Nanobody design against a DUF3347 domain-containing protein

Target, a DUF3347 domain-containing protein from unclassified Bacteriovorax (possibly one domain): MKKILVLIILGFSIFAKEAVDPKTKKLLIKSLETNEKLHESYFSYDVKKVVDVKKDLVKSLTKVEHKKIKPIIKNAIKYLKKIANSNSRDDNNKYYHFANVYLIRVINKFDLGEKYQAYYCPMVRKKWIQDISKKEKVHNPYDPTMPHCGGRL

Starting nanobody (both chains are numbered sequentially): QVQLVESGGGLVQAGDSLRLSCAASGRTISDYNMAWFRQAPGKEREFVAAITAIGGITYYADSVRGRFTISKDNAKNTVNLRMNSLKSEDTAIYYCAAVPAEPDSGQPVSSKDFYWGQGTQVTVSS

Backbone model:
Amino acid sequence: MKKILVLIILGFSIFAKEAVDPKTKKLLIKSLETNEKLHESYFSYDVKKVVDVKKDLVKSLTKVEHKKIKPIIKNAIKYLKKIANSNSRDDNNKYYHFANVYLIRVINKFDLGEKYQAYYCPMVRKKWIQDISKKEKVHNPYDPTMPHCGGRL
Amino acid sequence: QVQLVESGGGLVQAGDSLRLSCAASGRTISDYNMAWFRQAPGKEREFVAAITAIGGITYYADSVRGRFTISKDNAKNTVNLRMNSLKSEDTAIYYCAAVPAEPDSGQPVSSKDFYWGQGTQVTVSS
């Protein structure tokens, strides 16, 4: 009985997400909401706006104290802090991509609901997170000439 | 340097099928992520489909998913786009694009860094 259930659950459980306490989940959802604003700030790419919203995201992520999640988030924060007004868009894109890689590890491992999902465009070779609950098209934040390049991971 | 030449465009009726081909030369396509883009009059170029160098993983714009199929033929060094159930909204110049799957010291970060073909016109009449 348990072995058969584990086989069926292992079909899903290899990908089953770990539950998170309500306080941590609320903080992470707030951070993902802020990251949605950061994602959107790339569409018209005003670097001052990008940097301002990135600071809000760093502040939000810093509040997360979960033992397993905090080490992952520290890496995301490391890359977010490298996003700067003086950087080229290419460098800020690279740093935002790496931050997203770590945030994606969090949303893949922990149950934060289904609203925020990982995306990838193989032409820019970069990943991001966006809200799928809106009837919005794929929005590639990295290249304004192909805003709809990408697909759900 | 890879050079890309598209072919297979033309005038078709809504509901028809069409197959575009992108012939590559100078390099093997096995080292490139490949894509099709399109540009309708008065609109910006938009992504249609992509296929990765490693694993042959495909991505599609929502507007074409289920109707279009991207594929690679490494032996012929071509990338193809099979377009079924064509609509007037599919009318555009279709461009083949390539980006190295494993970048040298500088990764391409925008469409200006891609290798592009010249484009082939697809016109779908109602």
């Amino acid at each position: 009985m348990k072995k058969i259930l584990v086989l069926i659950i292992l079909g899903f459980s290899i990908f089953a997400k770990e539950a998170v306490d309500p306080k941590t989940k609320k903080l992470l959802i707030k951070s993902l909401e802020t990251n949605e604003k950061l994602h959107e700030s790339y569409f018209s790419y005003d670097v001052k706006k990008v940097v301002d919203v990135k600071k809000d995201l760093v502040k939000s992520l810093t509040k997360v104290e979960h033992k397993k999640i905090k080490p992952i988030i520290k890496n995301a924060i490391k890359y977010l802090k490298k996003i700067a007004n003086s950087n080229s868009r290419d460098d800020n894109n690279k740093y935002y991509h790496f931050a997203n890689v770590y945030l994606i590890r969090v949303i893949n491992k922990f149950d934060l609901g289904e609203k925020y999902q990982a995306y990838y465009c193989p032409m820019v070779r970069k990943k991001w997170i966006q809200d799928i609950s809106k009837k919005e098209k794929v929005h590639n934040p990295y290249d304004p000439t192909m805003p709809h390049c990408g697909g759900r991971l | 340097q890879v050079q890309l030449v598209e072919s297979g465009g033309g005038l078709v009726q809504a509901g028809d099928s069409l197959r575009l081909s992108c012939a590559a030369s100078g390099r093997t396509i096995s080292d490139y992520n490949m894509a099709w883009f399109r540009q309708a009059p008065g609109k910006e170029r938009e992504f249609v489909a992509a296929i990765t160098a490693i694993g042959g993983i495909t991505y599609y714009a929502d507007s074409v998913r289920g109707r279009f199929t991207i594929s690679k033929d490494n032996a012929k060094n071509t990338v193809n786009l099979r377009m079924n159930s064509l609509k007037s909204e599919d009318t555009a110049i279709y461009y083949c694009a390539a980006v190295p799957a494993e970048p040298d010291s500088g990764q391409p970060v925008s469409s200006k860094d891609f290798y592009w073909g010249q484009g082939t016109q697809v016109t779908v009449s109602s």

All structures here are computer models, and all binding outcomes are predicted from them rather than measured.

1. In the binder's CDR3, V99 rests against target M123 and V109 grazes target V124 and K126. Does V99E with V109R weaken the hold? Result: Yes, the predicted hold is greatly reduced, and the starting design remains the parent sequence. No reliable pose emerges; burying a charge beside methionine may be costly.

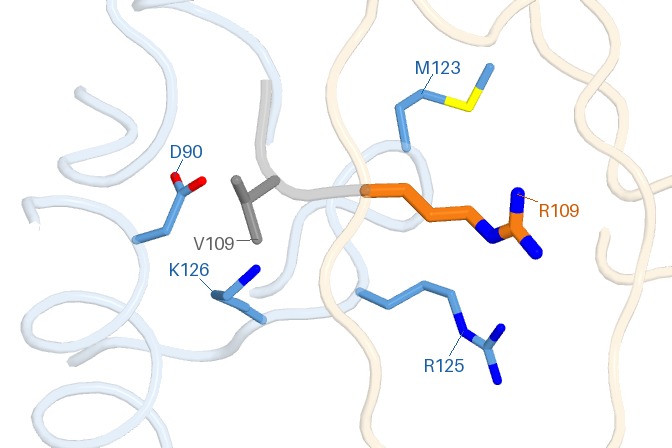
V109R with target D90, M123, R125 and K126 (old side chain gray, new orange, target blue). Only one of the repeated predictions is pictured each time, with dashes for its possible hydrogen bonds; only those that persist from model to model count as bonds in the text.

2. Binder Y59 (CDR2) covers target P122, G150 and G151; V99 and F114 (CDR3) meet target M123, with F114 also reaching M146. Would a Y59R, V99Q, F114L variant bind better or worse? Result: Worse; predicted binding drops sharply. The binder cannot be placed confidently, perhaps because several nonpolar contacts are disturbed together.

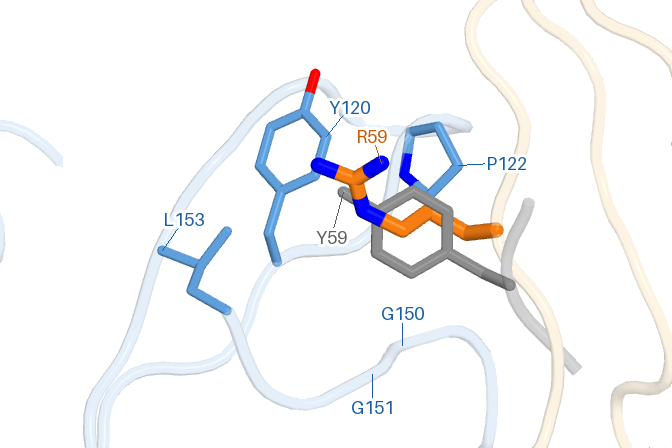
Y59R with target Y120, P122, G150 and G151.

3. In CDR3, S110 brushes target D143 and the S111 backbone hydrogen-bonds to it. Should S110N with S111R leave binding intact or change it? Result: Predicted binding changes for the better, and both mutations carry forward. N110 meets target D90 and hydrogen-bonds to K126, while R111 lies along target T145 and M146. The longer side chains apparently reach surface that serine cannot.

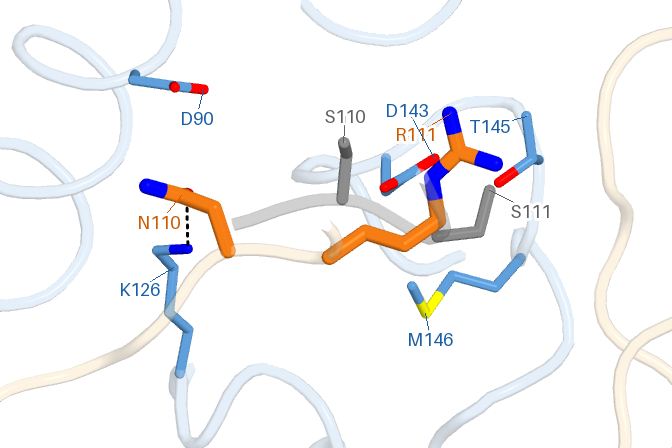
S110N and S111R with target D90, K126, D143, T145 and M146.

4. Binder N33 (CDR1) hydrogen-bonds to the target's P122 backbone, N110 engages target D90 and K126, and F114 contacts target M123 and M146. What is expected of N33Y, N110K and F114Y? Result: Binding is likely severely impaired. No dependable pose is found; crowding at P122 or repulsion from K126 could contribute.

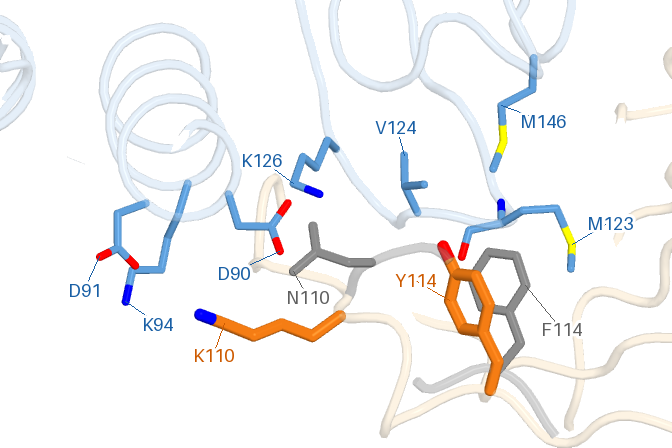
F114Y and N110K overlaid on the earlier pose, with target D90, M123, K126 and M146.

5. In CDR3, A97 skims target M123 and R111 lies against T145 and M146. How does A97S with R111W stack up against the parent sequence? Result: Behind it in predicted binding. S97 changes little, but W111 retains only T145, and framework F47 loses its backbone hydrogen bond there. Rigid tryptophan may fit less well than flexible arginine.

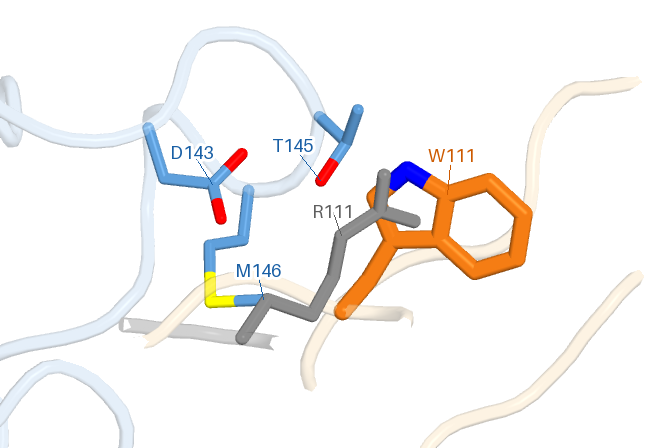
R111W with target D143, T145 and M146.

6. Neither I29 (CDR1) nor I57 (CDR2) steadily touches the target. Does I29L with I57F loosen the hold? Result: Yes, the modelled hold is reduced. Neither replacement gains a steady contact, while binder A50 and D62 lose packing against target M123 and H148, respectively. Contacts at the mutated sites do not explain this.

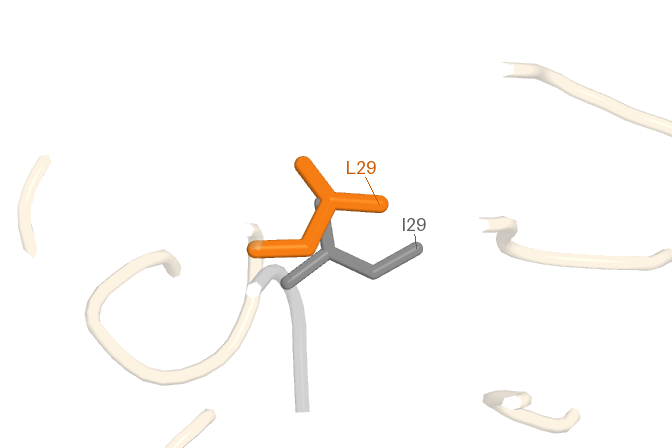
I29L, with no target residue close enough to draw.

7. Binder A50 (CDR2) touches target M123, and F114 spans target M123 and M146. Would A50L with F114V bind better or worse? Result: Much worse, by prediction. L50 adds target P122, but V114 loses M123 and binder F47 loses T145 and M146. Valine is probably too short to span both methionines, and leucine may crowd the site.

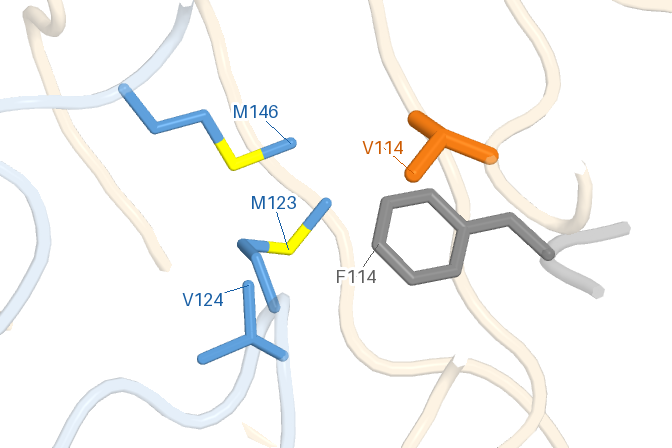
F114V with target M123, V124 and M146.

8. In CDR3, V109 nestles against target V124 and makes backbone hydrogen bonds to V124 and K126, while K112 forms a salt bridge with target D90. Should V109G with K112A change binding? Result: Yes, predicted binding worsens. Of these contacts, only the K126 bond survives. Lost packing, lost charge pairing and a floppier loop are all plausible causes.

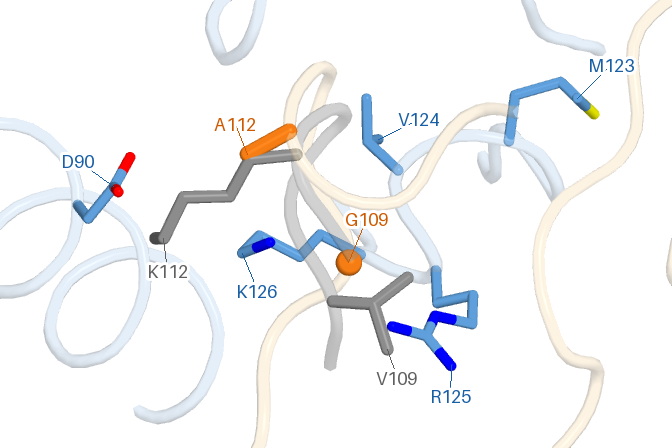
V109G and K112A with target D90, V124 and K126.

9. Binder P108 (CDR3) sits against target H97, F98 and K126, and F114 against the target's methionine pair. What is the outlook for P108L with F114D? Result: Binding is likely greatly impaired. L108 loses K126, D114 has no stable contact, and binder V109 releases target V124. Aspartate probably suits the methionines poorly, and proline may brace the loop.

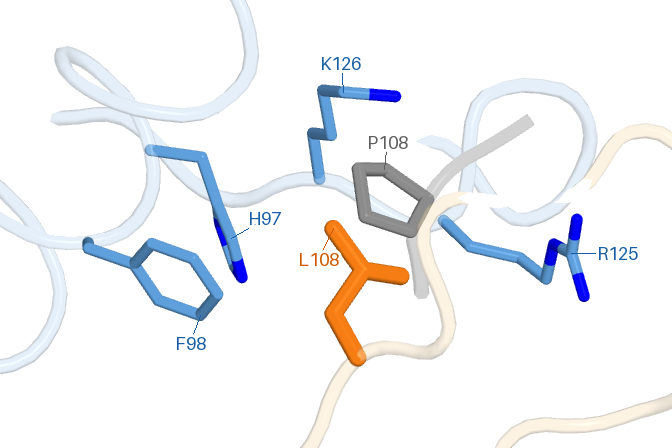
P108L with target H97, F98 and K126, the old binder overlaid on the new pose.

10. Neither G55 (CDR2) nor E102 (CDR3) has a steady target contact. How does G55N with E102D compare with the parent sequence? Result: Ahead of it in predicted binding, so both mutations are kept. N55 still lacks a steady partner, and D102 just reaches target R125. Charge attraction may help, but so faint a contact explains little.

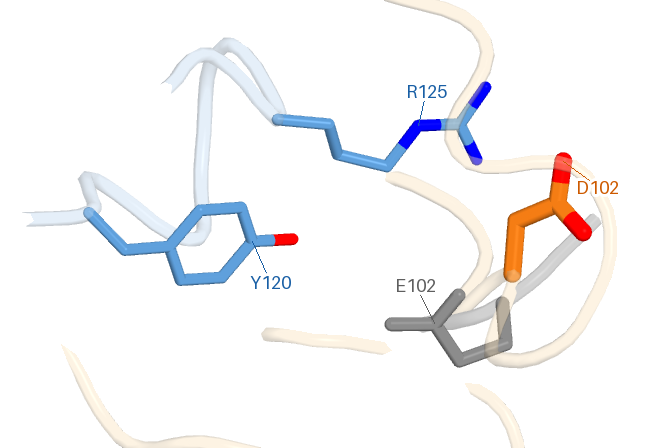
E102D with target Y120 and R125.

11. Binder Y59 covers target P122, G150 and G151, and the Q107 backbone (CDR3) bonds to target R125. Binder R111 contacts target T145 and M146 and now forms a salt bridge with D143. Do Y59Q, Q107W and R111N weaken the hold? Result: Yes, the predicted hold is far weaker. Q59 hydrogen-bonds to G150 but loses G151, W107 adds target K94 and F98, and N111 only grazes arginine's partners. The lost salt bridge and packing seem to outweigh the gains.

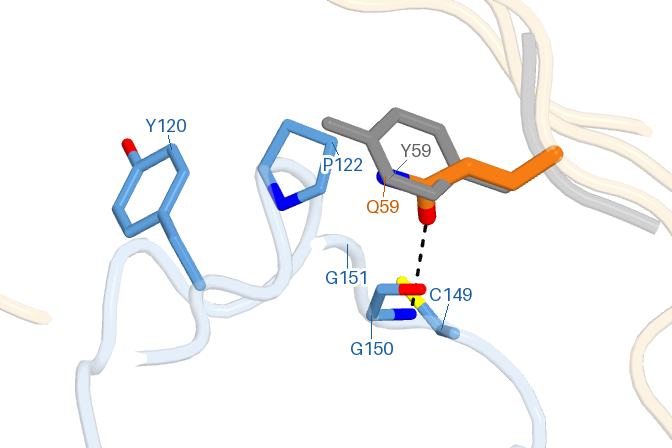
Y59Q with target P122, G150 and G151.

12. Binder A35 (CDR1) and V99 both touch target M123. Would A35P with V99I bind better or worse? Result: Worse; computed binding drops steeply. Both retain M123 and I99 adds target R125, but binder N33 and F47 lose some contacts. Proline may distort its strand, or the added bulk may displace neighbours.

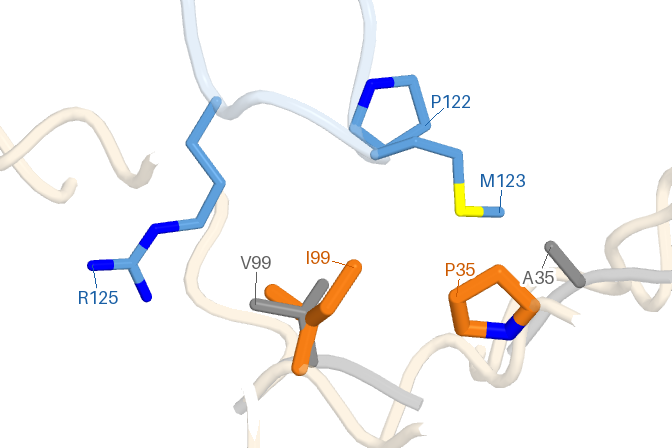
V99I and A35P with target P122, M123 and R125.

13. Binder N33 bonds to the target's P122 backbone, D102 brushes target R125, and R111 engages target D143, T145 and M146. Should N33H, D102G and R111G leave binding intact? Result: No, predicted binding becomes far worse. H33 touches P122 and R125 without the hydrogen bond, G102 still grazes R125, and G111 offers only a backbone bond to D143. Losing polar anchors is a likely cause.

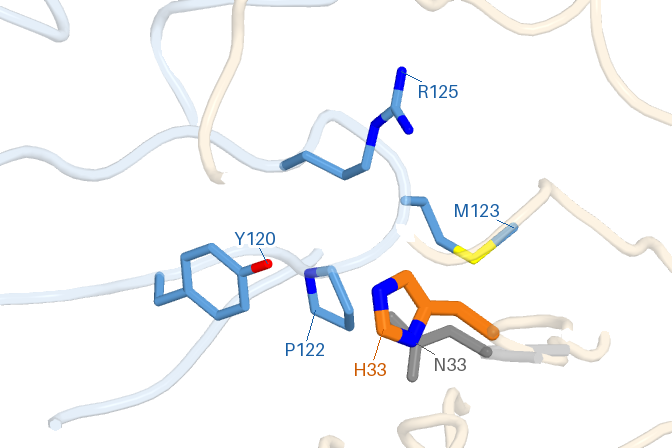
N33H with target Y120, P122, M123 and R125.

14. In CDR3, G106 skims target R125 and P108 contacts target H97, F98 and K126. What is expected of G106H with P108V? Result: Binding is likely badly impaired. H106 brushes target K94 and F98, V108 moves to target D90 and K94, and binder R111 loses its salt bridge. Glycine and proline may together set the loop's shape.

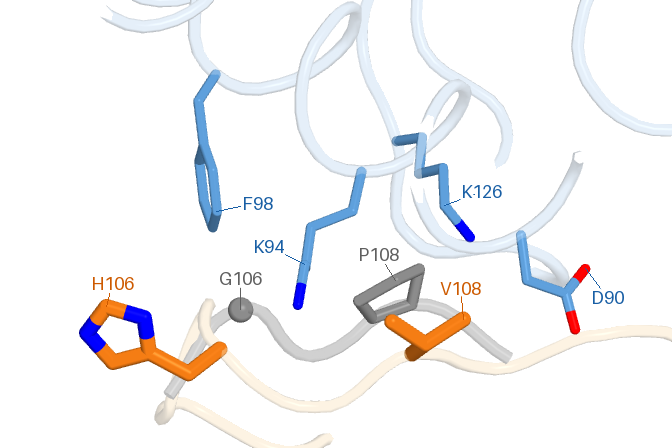
P108V and G106H with target D90, K94 and F98, the old binder overlaid on the new pose.

15. In CDR3, the P100 backbone hydrogen-bonds to target R125, which D102 lightly touches. How does P100F with D102N stack up? Result: Far behind the parent sequence in predicted binding. Both contacts persist, but binder D62 loses its backbone bond to target H148, and R111 leaves target M146. Local contacts offer no explanation; loop shape or charge may matter.

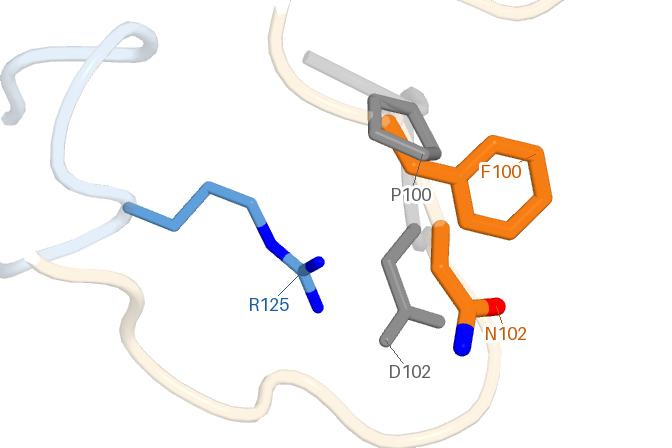
P100F and D102N with target R125.

16. Binder T52 (CDR2) rests on target P122, A98 (CDR3) grazes target M123, and the Q107 backbone bonds to target R125. Do T52S, A98G and Q107H reduce the hold? Result: No, the predicted hold becomes firmer, and all three are kept. S52 eases off P122, while G98 and H107 preserve the earlier contacts. Framework D62 gains a salt bridge with target K137, and binder S105 a backbone bond to target H97. The binder may settle more closely, though no single mutation can be credited.

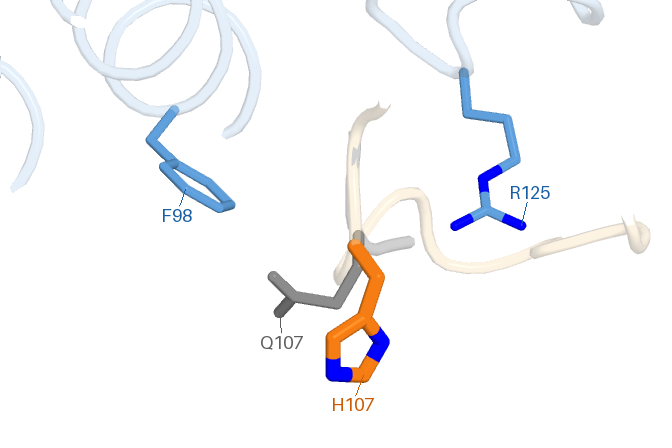
Q107H with target F98 and R125.

17. Binder N110 hydrogen-bonds to target D90 and K126, and F114 spans target M123 and M146. Would N110S with F114Q bind better or worse? Result: Worse; predicted binding drops, and the parent sequence stands. The pose shifts, leaving S110 faintly touching D90 and Q114 skimming the methionines and target D143. Serine is probably too short and glutamine too polar.

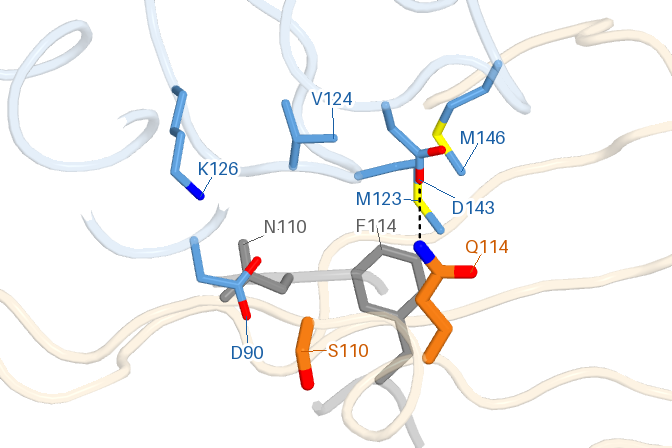
F114Q and N110S with target D90, M123, K126 and M146.

The best design, predicted to bind far better than the start, carries T52S, G55N, A98G, E102D, Q107H, S110N and S111R: QVQLVESGGGLVQAGDSLRLSCAASGRTISDYNMAWFRQAPGKEREFVAAISAINGITYYADSVRGRFTISKDNAKNTVNLRMNSLKSEDTAIYYCAGVPADPDSGHPVNRKDFYWGQGTQVTVSS

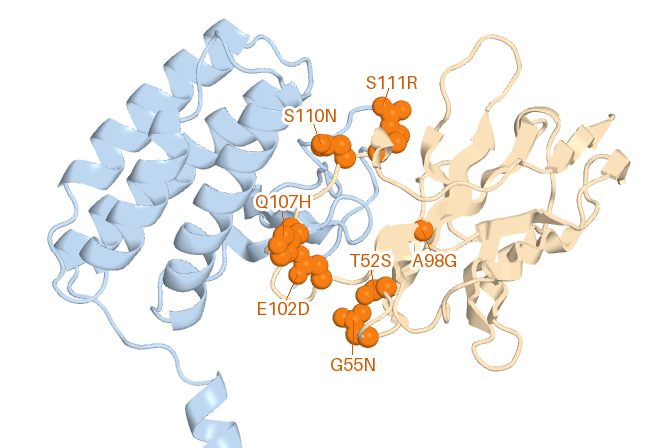
The final complex, with the target pale blue, the binder pale orange and the changed side chains as orange spheres.

The predictions favor a snug, mostly nonpolar fit around target P122, M123 and M146. The binder supplies small A35, A50 and V99, aromatic F37, F47, Y59 and F114, and a hydrogen bond from N33. In CDR3, they favor retaining P100, P108 and V109, which meet target V124 to K126 and, through P108, H97 and F98.

Around this core, they favor polar side chains of matching length and charge: binder N110 for target D90 and K126, R111 for target D143, K112 for target D90, D62 for target K137 and possibly D102 for target R125.

The predictions argue against polar residues at binder position 99, extra bulk at 33, 35 or 50, and replacing F114, R111 or the prolines at 100 and 108. Because every step combines mutations, each of these single-position preferences remains an inference.